Biochemist: Which part of the target does this antibody cover?

Structural biologist: The target is a DUF721 domain-containing protein from Terriglobus. The binder, an antibody Fv, faces a strand around the target's Arg45 to Val50, the neighboring strand at Asp85 to Glu89, and the loop from Arg80 to Thr84 that leads into it. Pro21, Arg72 and Ser76, all on helices, lie at the edges. The surface is mixed: greasy spots at Val50, Pro82 and Leu87 sit among charges such as Glu47, Asp85 and Glu89.

Biochemist: Here are the sequences, with residues numbered sequentially along each chain.

Target: MQTMRDLLRSVLGDSLSALPPVERLAAAWPVAAGSSIAVHSLVARLEGTVVTVHVADRAWLQQLRSMTPQLRGELSRIARVPLTDILFEYSHD
Starting design: VH: EVQLQQSGAELVRAGSSVKMSCKASGYTFTNGQMNWVKQRPGQGLEWIGYILTLSGYTKYNEKFKGKTTLTVDKSSSTAYMQLRSLTSEDSAVYFCARIDTDDDNDFKVYWGQGTTLTVSS VL: DIQMTQTTSSLSASLGDRVTISCRASQDISNYLNWYQQKPDGTVKLLIYYASNLGSGVPSRFSGSGSGTDYSLTISNLEQEDIATYFCQQTFNYPFTFGGGTKLEIK

The two are predicted to dock like this:
Amino acid sequence: MQTMRDLLRSVLGDSLSALPPVERLAAAWPVAAGSSIAVHSLVARLEGTVVTVHVADRAWLQQLRSMTPQLRGELSRIARVPLTDILFEYSHD
Amino acid sequence: EVQLQQSGAELVRAGSSVKMSCKASGYTFTNGQMNWVKQRPGQGLEWIGYILTLSGYTKYNEKFKGKTTLTVDKSSSTAYMQLRSLTSEDSAVYFCARIDTDDDNDFKVYWGQGTTLTVSS
Amino acid sequence: DIQMTQTTSSLSASLGDRVTISCRASQDISNYLNWYQQKPDGTVKLLIYYASNLGSGVPSRFSGSGSGTDYSLTISNLEQEDIATYFCQQTFNYPFTFGGGTKLEIK
């Protein structure tokens, strides 16, 4: 499972290389965060090296913020975009 | 192209405050990350913090939290850094540096020319 | 805080030489490492980001390498305009920190 995830991350990164950075991050987000989180969230914007993710489920905000180091690393690796932070913002659908 | 023009040199008394500016031109000001960096002779470079010019979100190096306030004025495309309770330790050249990753797969950093601050006792 | 060490503070070389400038982090920074050039007039420019990616408009004689805690900037075929001080910076964790700099002079 983890070996297959590593392979998928590499293949996805190669496929995305032609997209603008914010679009690469948006496509990579479901892989980095997992499907249960991704259904209720989206990459909203990129400002330098800081990406903002809108979250539709308020119950996830505190936990996502605590997971920022892991999520930042995975998202940056998959999207091939240098990231120093992820900001999570609650947003109604 | 993108240019960052910083305000002129400052000579101020210890205990006072100073506010210096960094004016951007050549692109939309509101979609960037504006960093500030301190350079003292013999002390190297220190990262002070950044402000996200669209959202207004700020992040500070804890060493400068309380000393420094970062702001933006979108109407004039200008970022500001205020330093308070000045001491001789604040004498330095201060740079603004914009980071941009919205360009075609390029990571870009644009630096201002620096503002020299001298604090007299 | 992550400490960044450039043990060589000053370096002298001839035109056409190949020089290597080292930078060491106090912990693994996972290639979150930039290199900057500061000219004698004080102007600063990005050379390398994410350890090995060449900055926009930077000549190909500049290259970055390394991983983990040990990183290097290499300048091949040294030219007169390369007279500058070179700084590394980590952006892995807050606060972002710089090396002490390496001043390059041409004989």

How firm is the evidence?

Structural biologist: All of it is computed, structures and outcomes alike, and nothing here is measured. Every verdict on binding is a forecast that rests on how a modeled interface is scored.

Biochemist: The first candidate makes one change in the third heavy-chain loop, CDR-H3: Ile99→Leu. How does it fare?

Structural biologist: It is more likely to bind than the starting design, by the model, and becomes the current lead. Ile99 packs against the target's Gly48, whereas Leu99 only grazes Gly48, Thr49 and Thr84. Around it, heavy-chain Tyr50 gains a hydrogen bond and Lys59 a salt bridge, both to the target's Asp85, while light-chain Tyr32 and Tyr94 lose hydrogen bonds to Ser76 and Asp85. Residue 99's own contacts don't explain the gain.

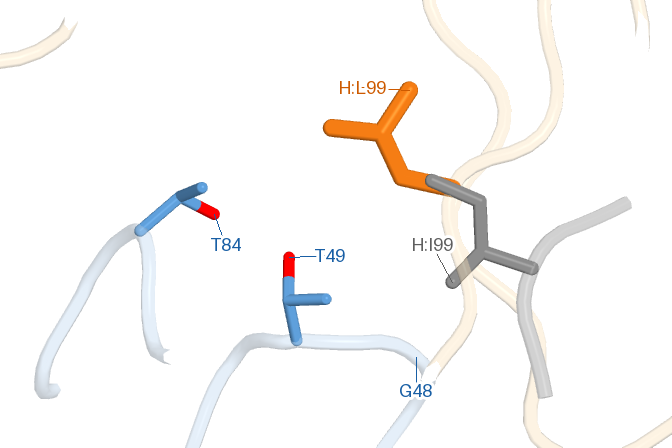
Close-up of heavy-chain Ile99→Leu, with the old side chain in gray, the new one in orange and the target's Gly48, Thr49 and Thr84 in blue. Throughout, dashed lines are the polar contacts of just the one model drawn; the description keeps to bonds found in a majority of the models.

Biochemist: Next, two changes in the same loop: heavy-chain Thr101→Ala and Phe107→Glu.

Structural biologist: This candidate is less likely to bind, by the model, so the current lead stays. In the lead, Thr101's side chain hydrogen-bonds to the backbone of the target's Pro82, and Phe107 packs on Thr49 and Pro82. Ala101 and Glu107 both still touch Pro82, but the hydrogen bond and the Thr49 contact are gone. Alanine has no polar group to replace threonine's hydroxyl, which probably hurts, though the pair can't be separated.

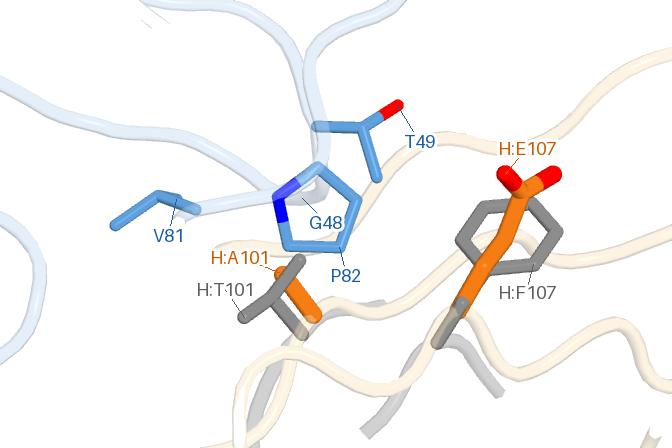
Close-up of heavy-chain Thr101→Ala and Phe107→Glu, with the target's Gly48, Thr49, Val81 and Pro82.

Biochemist: Now a single change in CDR-H2, heavy-chain Leu52→Ala.

Structural biologist: By the model, it is far less likely to bind, and the lead is kept. Leu52 packs on the target's Glu47 and Val50; Ala52 reaches only Glu47. Heavy-chain Gln33 also loses its hydrogen bond to the backbone of Thr49. The likely reason is size: alanine is too small to cover the greasy Val50.

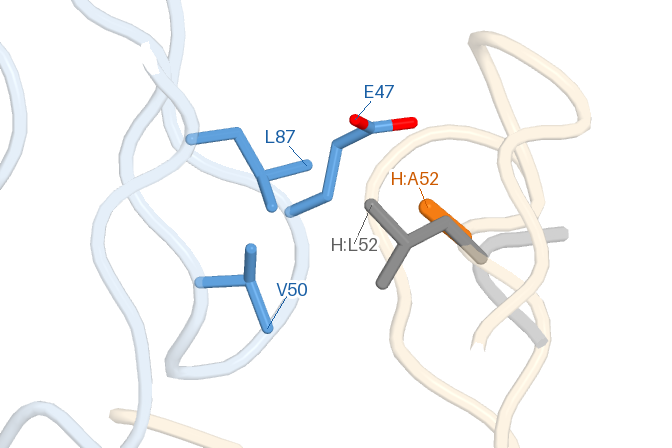
Close-up of heavy-chain Leu52→Ala, with the target's Glu47, Val50 and Leu87.

Biochemist: The next candidate pairs heavy-chain Tyr57→Arg, in CDR-H2, with light-chain Phe96→Leu, in CDR-L3.

Structural biologist: It is less likely to bind, by the model, and is set aside. Tyr57 packs on the target's Leu87. Arg57 keeps that contact and adds a salt bridge to Glu89, but it also sits near Arg45, which carries the same charge. On the light chain, Phe96 packs on Thr84, while Leu96 holds no steady contact. Losing an aromatic ring at either position may cost more than the salt bridge returns; the pair doesn't show which matters.

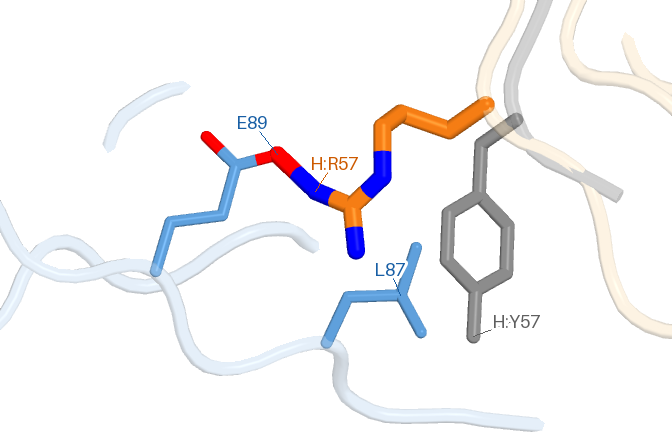
Close-up of heavy-chain Tyr57→Arg, with the target's Leu87 and Glu89.

Biochemist: Then heavy-chain Leu99→Phe, together with light-chain Thr91→Ile in CDR-L3.

Structural biologist: More likely to bind, by the model, and the new current lead. Phe99 still only grazes the target's Gly48 and Thr49. Thr91 gives a backbone hydrogen bond to Arg72; Ile91 packs on Thr84 instead. Elsewhere, heavy-chain Thr101 now packs on Pro21, light-chain Tyr50 packs on Pro82, and light-chain Tyr94 hydrogen-bonds to Asp85. The heavy-chain Tyr50 and Lys59 contacts with Asp85 disappear. Greasier side chains may suit this patch, but neither change can claim the credit alone.

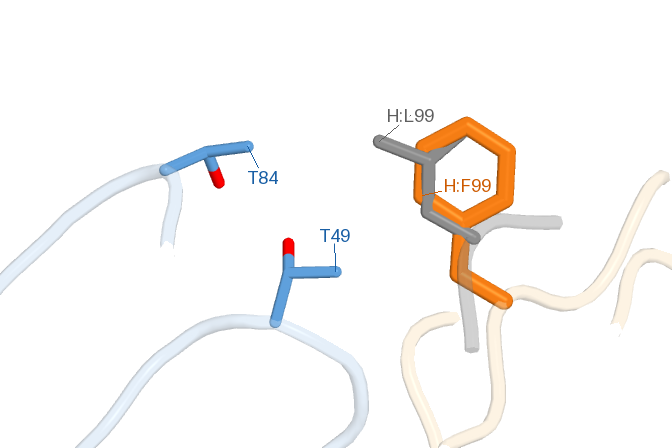
Close-up of heavy-chain Leu99→Phe, with the target's Thr49 and Thr84.

Biochemist: Back to CDR-H2 with heavy-chain Leu52→Pro, alongside light-chain Phe96→His.

Structural biologist: This one is far less likely to bind, by the model, so the lead holds. Pro52 keeps contact with the target's Glu47 but loses Val50, and His96 merely brushes Thr84, where Phe96 packs. Heavy-chain Gln33 and Tyr50 pick up hydrogen bonds to Thr84 and Asp85, evidently without making up the difference. The lost cover over Val50 is a plausible cause, since Leu52→Ala loses it too, but His96 may share the blame.

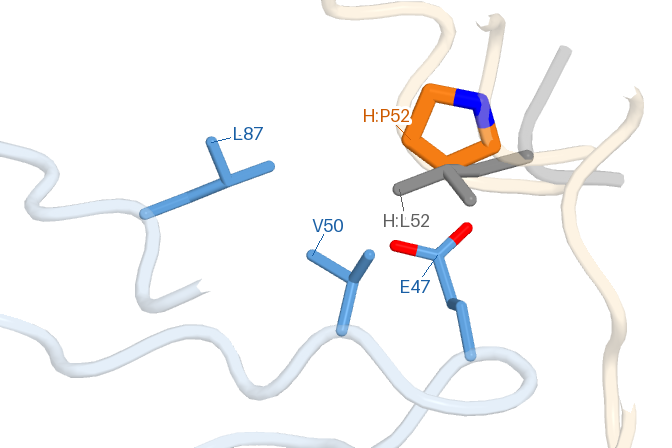
Close-up of heavy-chain Leu52→Pro, with the target's Glu47, Val50 and Leu87.

Biochemist: What about a single change in CDR-H1, heavy-chain Asn31→Lys?

Structural biologist: It is less likely to bind, by the model, and isn't carried forward. Residue 31 keeps its backbone-to-backbone hydrogen bond with the target's Gly48. Heavy-chain Phe107 gains packing on Thr84, while Thr101 loses its packing on Pro21. These modest shifts don't really explain the drop.

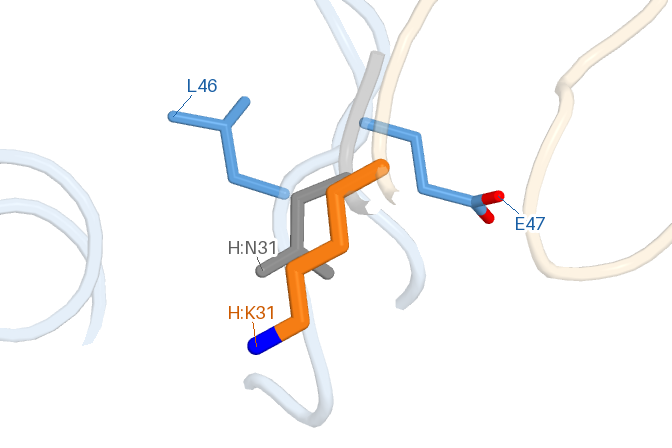
Close-up of heavy-chain Asn31→Lys, with the target's Leu46 and Glu47.

Biochemist: Next come heavy-chain Leu52→Asn and Asp100→Asn, the second of them in CDR-H3.

Structural biologist: Far less likely to bind, by the model, so the current lead remains. In that lead, Leu52 packs on the target's Glu47 and Val50, and Asp100 just grazes Gly48. For this candidate the model can't settle on a placement, so its new contacts can't be read. Asparagine is polar, a poor match for Val50, which may be part of the problem.

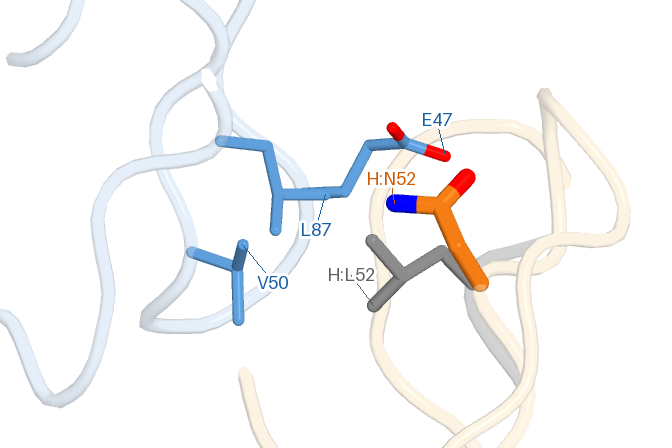
Close-up of heavy-chain Leu52→Asn, with the candidate laid onto the earlier design's pose and the target's Glu47, Val50 and Leu87 shown.

Biochemist: Now heavy-chain Asn31→Gly in CDR-H1 with Phe107→Leu in CDR-H3.

Structural biologist: By the model, this pair is more likely to bind, and it becomes the current lead. Curiously, the direct contacts thin out. Gly31 gives up the backbone hydrogen bond to the target's Gly48 and only skims Leu46, Glu47 and Gly48. Leu107 skims Thr49, where Phe107 packs. Heavy-chain Leu54 also stops packing on Glu47, while light-chain Asn93 gains a hydrogen bond to Arg72. The contacts don't account for the improvement, and the two changes aren't separated.

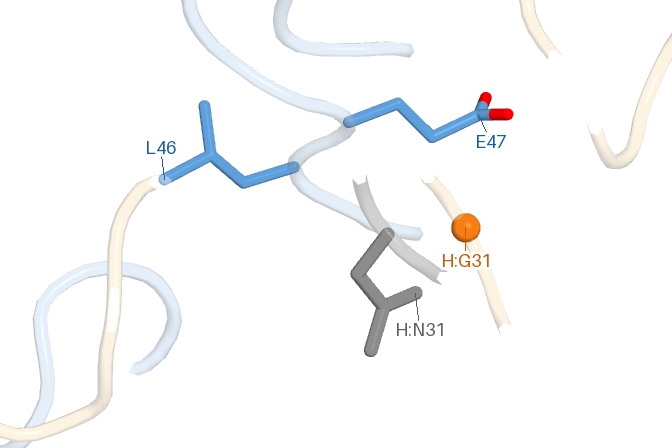
Close-up of heavy-chain Asn31→Gly, with the target's Leu46 and Glu47.

Biochemist: Heavy-chain Tyr57→Lys, on its own this time?

Structural biologist: It is far less likely to bind, by the model, and the lead is unchanged. Tyr57 packs on the target's Leu87. Lys57 still does, and adds a salt bridge to Glu89. So the new charge finds a partner, yet the prediction falls sharply. Presumably the aromatic ring suits greasy Leu87 better than a charged chain does, which also fits the arginine result.

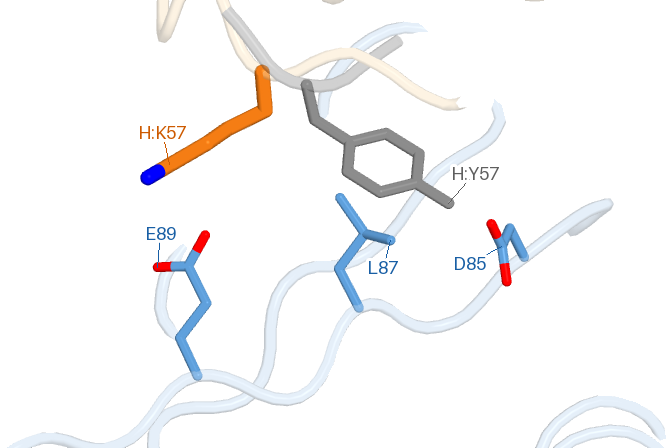
Close-up of heavy-chain Tyr57→Lys, with the target's Asp85, Leu87 and Glu89.

Biochemist: On the light chain, consider Phe92→Tyr in CDR-L3, which adds a single hydroxyl.

Structural biologist: Far less likely to bind, by the model; the lead stays. Residue 92 keeps its backbone hydrogen bond to the target's Arg72, and Tyr92 also packs on Pro69. The losses are nearby: light-chain Tyr32 no longer hydrogen-bonds to the backbone of Leu83 or packs on Thr84, and Asn93 loses its hydrogen bond to Arg72. The extra polar group may be unwelcome here, disturbing its neighbors.

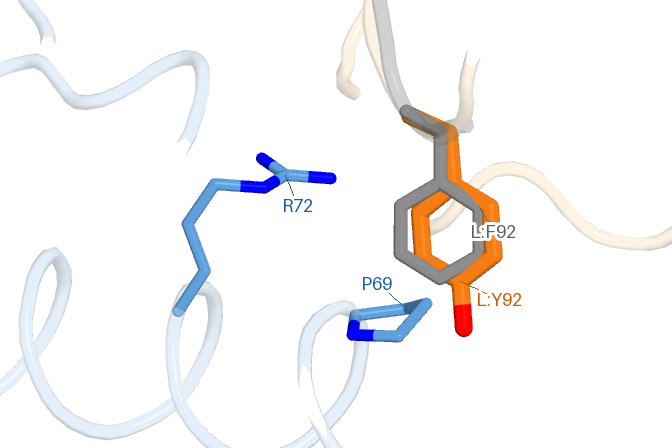
Close-up of light-chain Phe92→Tyr, with the old binder laid onto the new pose and the target's Pro69 and Arg72 shown.

Biochemist: Then heavy-chain Gly32→Ala, in CDR-H1, with Thr101→Val in CDR-H3.

Structural biologist: The candidate is less likely to bind, by the model, and is dropped. Residue 32 grazes the target's Glu47 and Gly48 either way. Thr101 packs on Pro21 and Leu46, and its side chain hydrogen-bonds to the backbone of Gly48. Val101 packs on Pro21 and Pro82 but can't make that bond, because it lacks the hydroxyl. Light-chain Tyr32 also loses hydrogen bonds to Ser76 and the backbone of Leu83. The missing hydroxyl is a reasonable suspect, not an isolated cause.

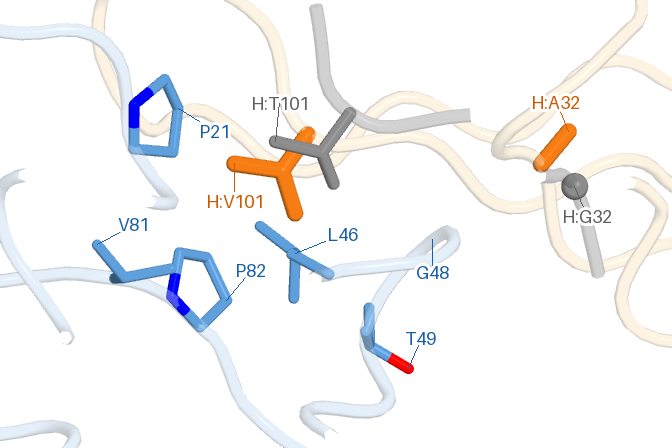
Close-up of heavy-chain Gly32→Ala and Thr101→Val, with the target's Pro21, Leu46, Gly48, Thr49, Val81 and Pro82.

Biochemist: And a bigger side chain at that glycine, heavy-chain Gly32→Leu alone?

Structural biologist: Far less likely to bind, by the model, so no new lead. Leu32 grazes the same Glu47 and Gly48 of the target as glycine does. The damage shows around it: heavy-chain Thr101 loses its hydrogen bond to the backbone of Gly48 and its packing on Leu46, and light-chain Tyr32 loses its bond to Ser76. Leucine's bulk probably pushes the fit out of register.

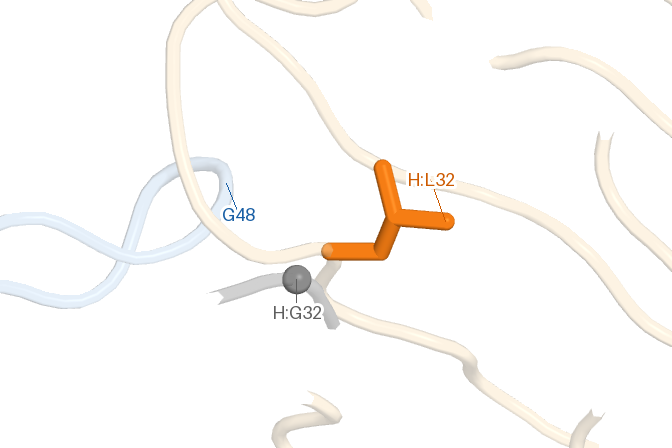
Close-up of heavy-chain Gly32→Leu, with the target's Gly48.

Biochemist: Next, heavy-chain Gln33→Lys in CDR-H1 and light-chain Tyr50→Ile in CDR-L2.

Structural biologist: This pair is far less likely to bind, by the model, and the lead survives. Gln33 hydrogen-bonds to both the backbone and the side chain of the target's Thr49. Lys33 instead packs on Val50 and bonds to Thr84. Light-chain Tyr50 packs on Pro82, which Ile50 only brushes. Heavy-chain Leu54 also loses its backbone hydrogen bond to Glu47. Trading glutamine's neutral amide for a charge may hurt, but the two changes can't be told apart.

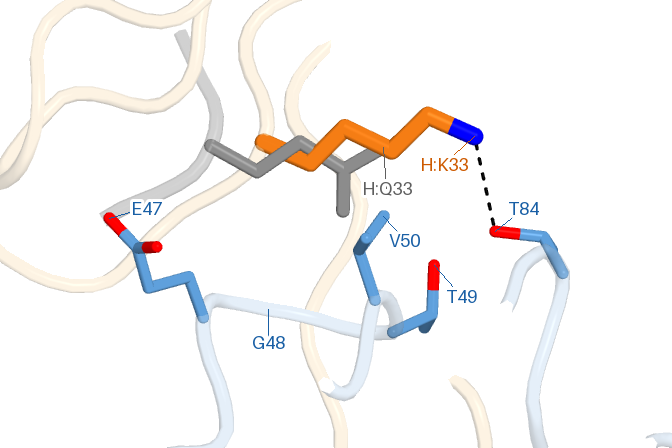
Close-up of heavy-chain Gln33→Lys, with the target's Glu47, Gly48, Thr49, Val50 and Thr84.

Biochemist: What does heavy-chain Asp106→Asn, in CDR-H3, do?

Structural biologist: It is about as likely to bind as the current lead, by the model, so the lead isn't replaced. Neither side chain holds a steady contact with the target, which probably explains why removing the charge matters so little.

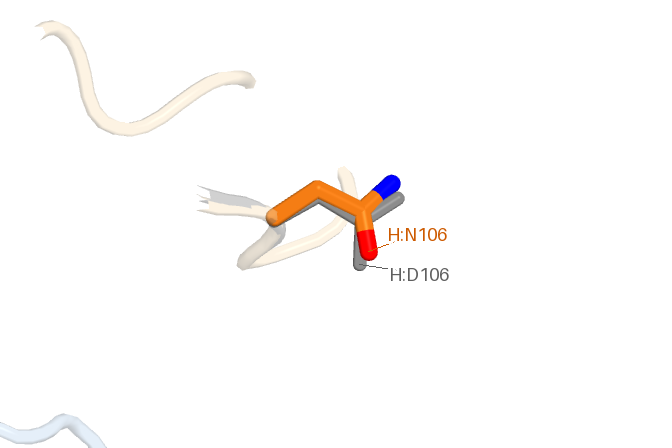
Close-up of heavy-chain Asp106→Asn, with no target residue close enough to be drawn.

Biochemist: Now heavy-chain Gly32→Ala combined with Tyr57→Lys.

Structural biologist: Far less likely to bind, by the model, and the lead stands. Lys57 has its salt bridge to the target's Glu89 but no longer packs on Leu87. Ala32 grazes Glu47 and Gly48, as glycine does. Light-chain Tyr32 loses its contacts with Ser76, Pro82 and the backbone of Leu83. Tyr57→Lys alone already brings a large drop, so Ala32 needn't be to blame.

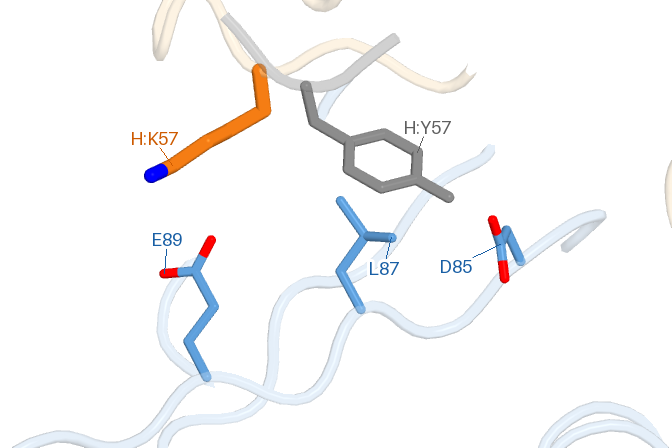
Close-up of heavy-chain Tyr57→Lys, with the target's Asp85, Leu87 and Glu89.

Biochemist: Which design is best overall?

Structural biologist: The one carrying heavy-chain Asn31→Gly, Ile99→Phe and Phe107→Leu, plus light-chain Thr91→Ile. It is far more likely to bind than the starting design, by the model.

Best design: VH: EVQLQQSGAELVRAGSSVKMSCKASGYTFTGGQMNWVKQRPGQGLEWIGYILTLSGYTKYNEKFKGKTTLTVDKSSSTAYMQLRSLTSEDSAVYFCARFDTDDDNDLKVYWGQGTTLTVSS VL: DIQMTQTTSSLSASLGDRVTISCRASQDISNYLNWYQQKPDGTVKLLIYYASNLGSGVPSRFSGSGSGTDYSLTISNLEQEDIATYFCQQIFNYPFTFGGGTKLEIK

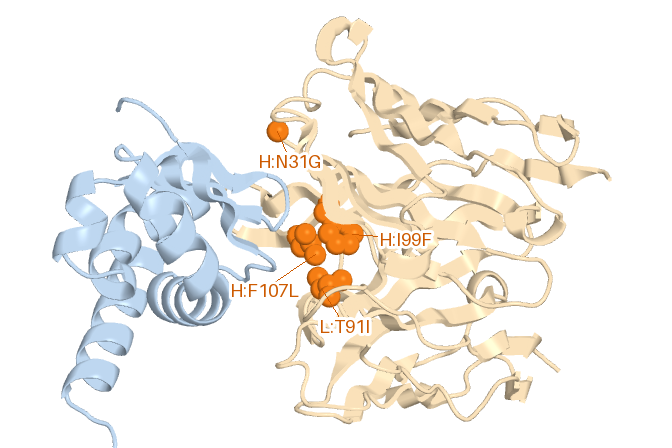
The whole final complex, with the target in pale blue, the binder in pale orange and the side chains that differ from the start as orange spheres.

Biochemist: So what does this target want from a binder?

Structural biologist: The predictions favor greasy and aromatic side chains over its greasy spots. Heavy-chain position 52 wants leucine over Val50: alanine alone brings a large drop, and proline and asparagine do so in pairs. Position 57 wants tyrosine on Leu87; lysine or arginine gains a salt bridge to Glu89 and still loses ground.

On the light chain, Phe92 looks best left alone. Tyr50 on Pro82 and Phe96 on Thr84 also seem worth keeping, though they were changed only in pairs.

Polar contacts matter where they meet the target's backbone. Heavy-chain Gln33 reaches Thr49 and Thr101 reaches Gly48, and every candidate that replaces either does worse, always with a second change present.

Heavy-chain position 32 favors glycine: leucine is strongly disfavored, and alanine is untested alone. At 31, lysine is disfavored, while glycine appears in a better pair. Position 99 accepts greasy residues, with leucine preferred to isoleucine and phenylalanine doing well alongside light-chain Ile91. Position 106 touches nothing and tolerates a swap.

What to avoid, then, is shrinking or polarizing Leu52, trading Tyr57 for a positive charge, and adding bulk at Gly32. Counting contacts isn't enough either, since some better candidates make fewer direct ones at the changed residues.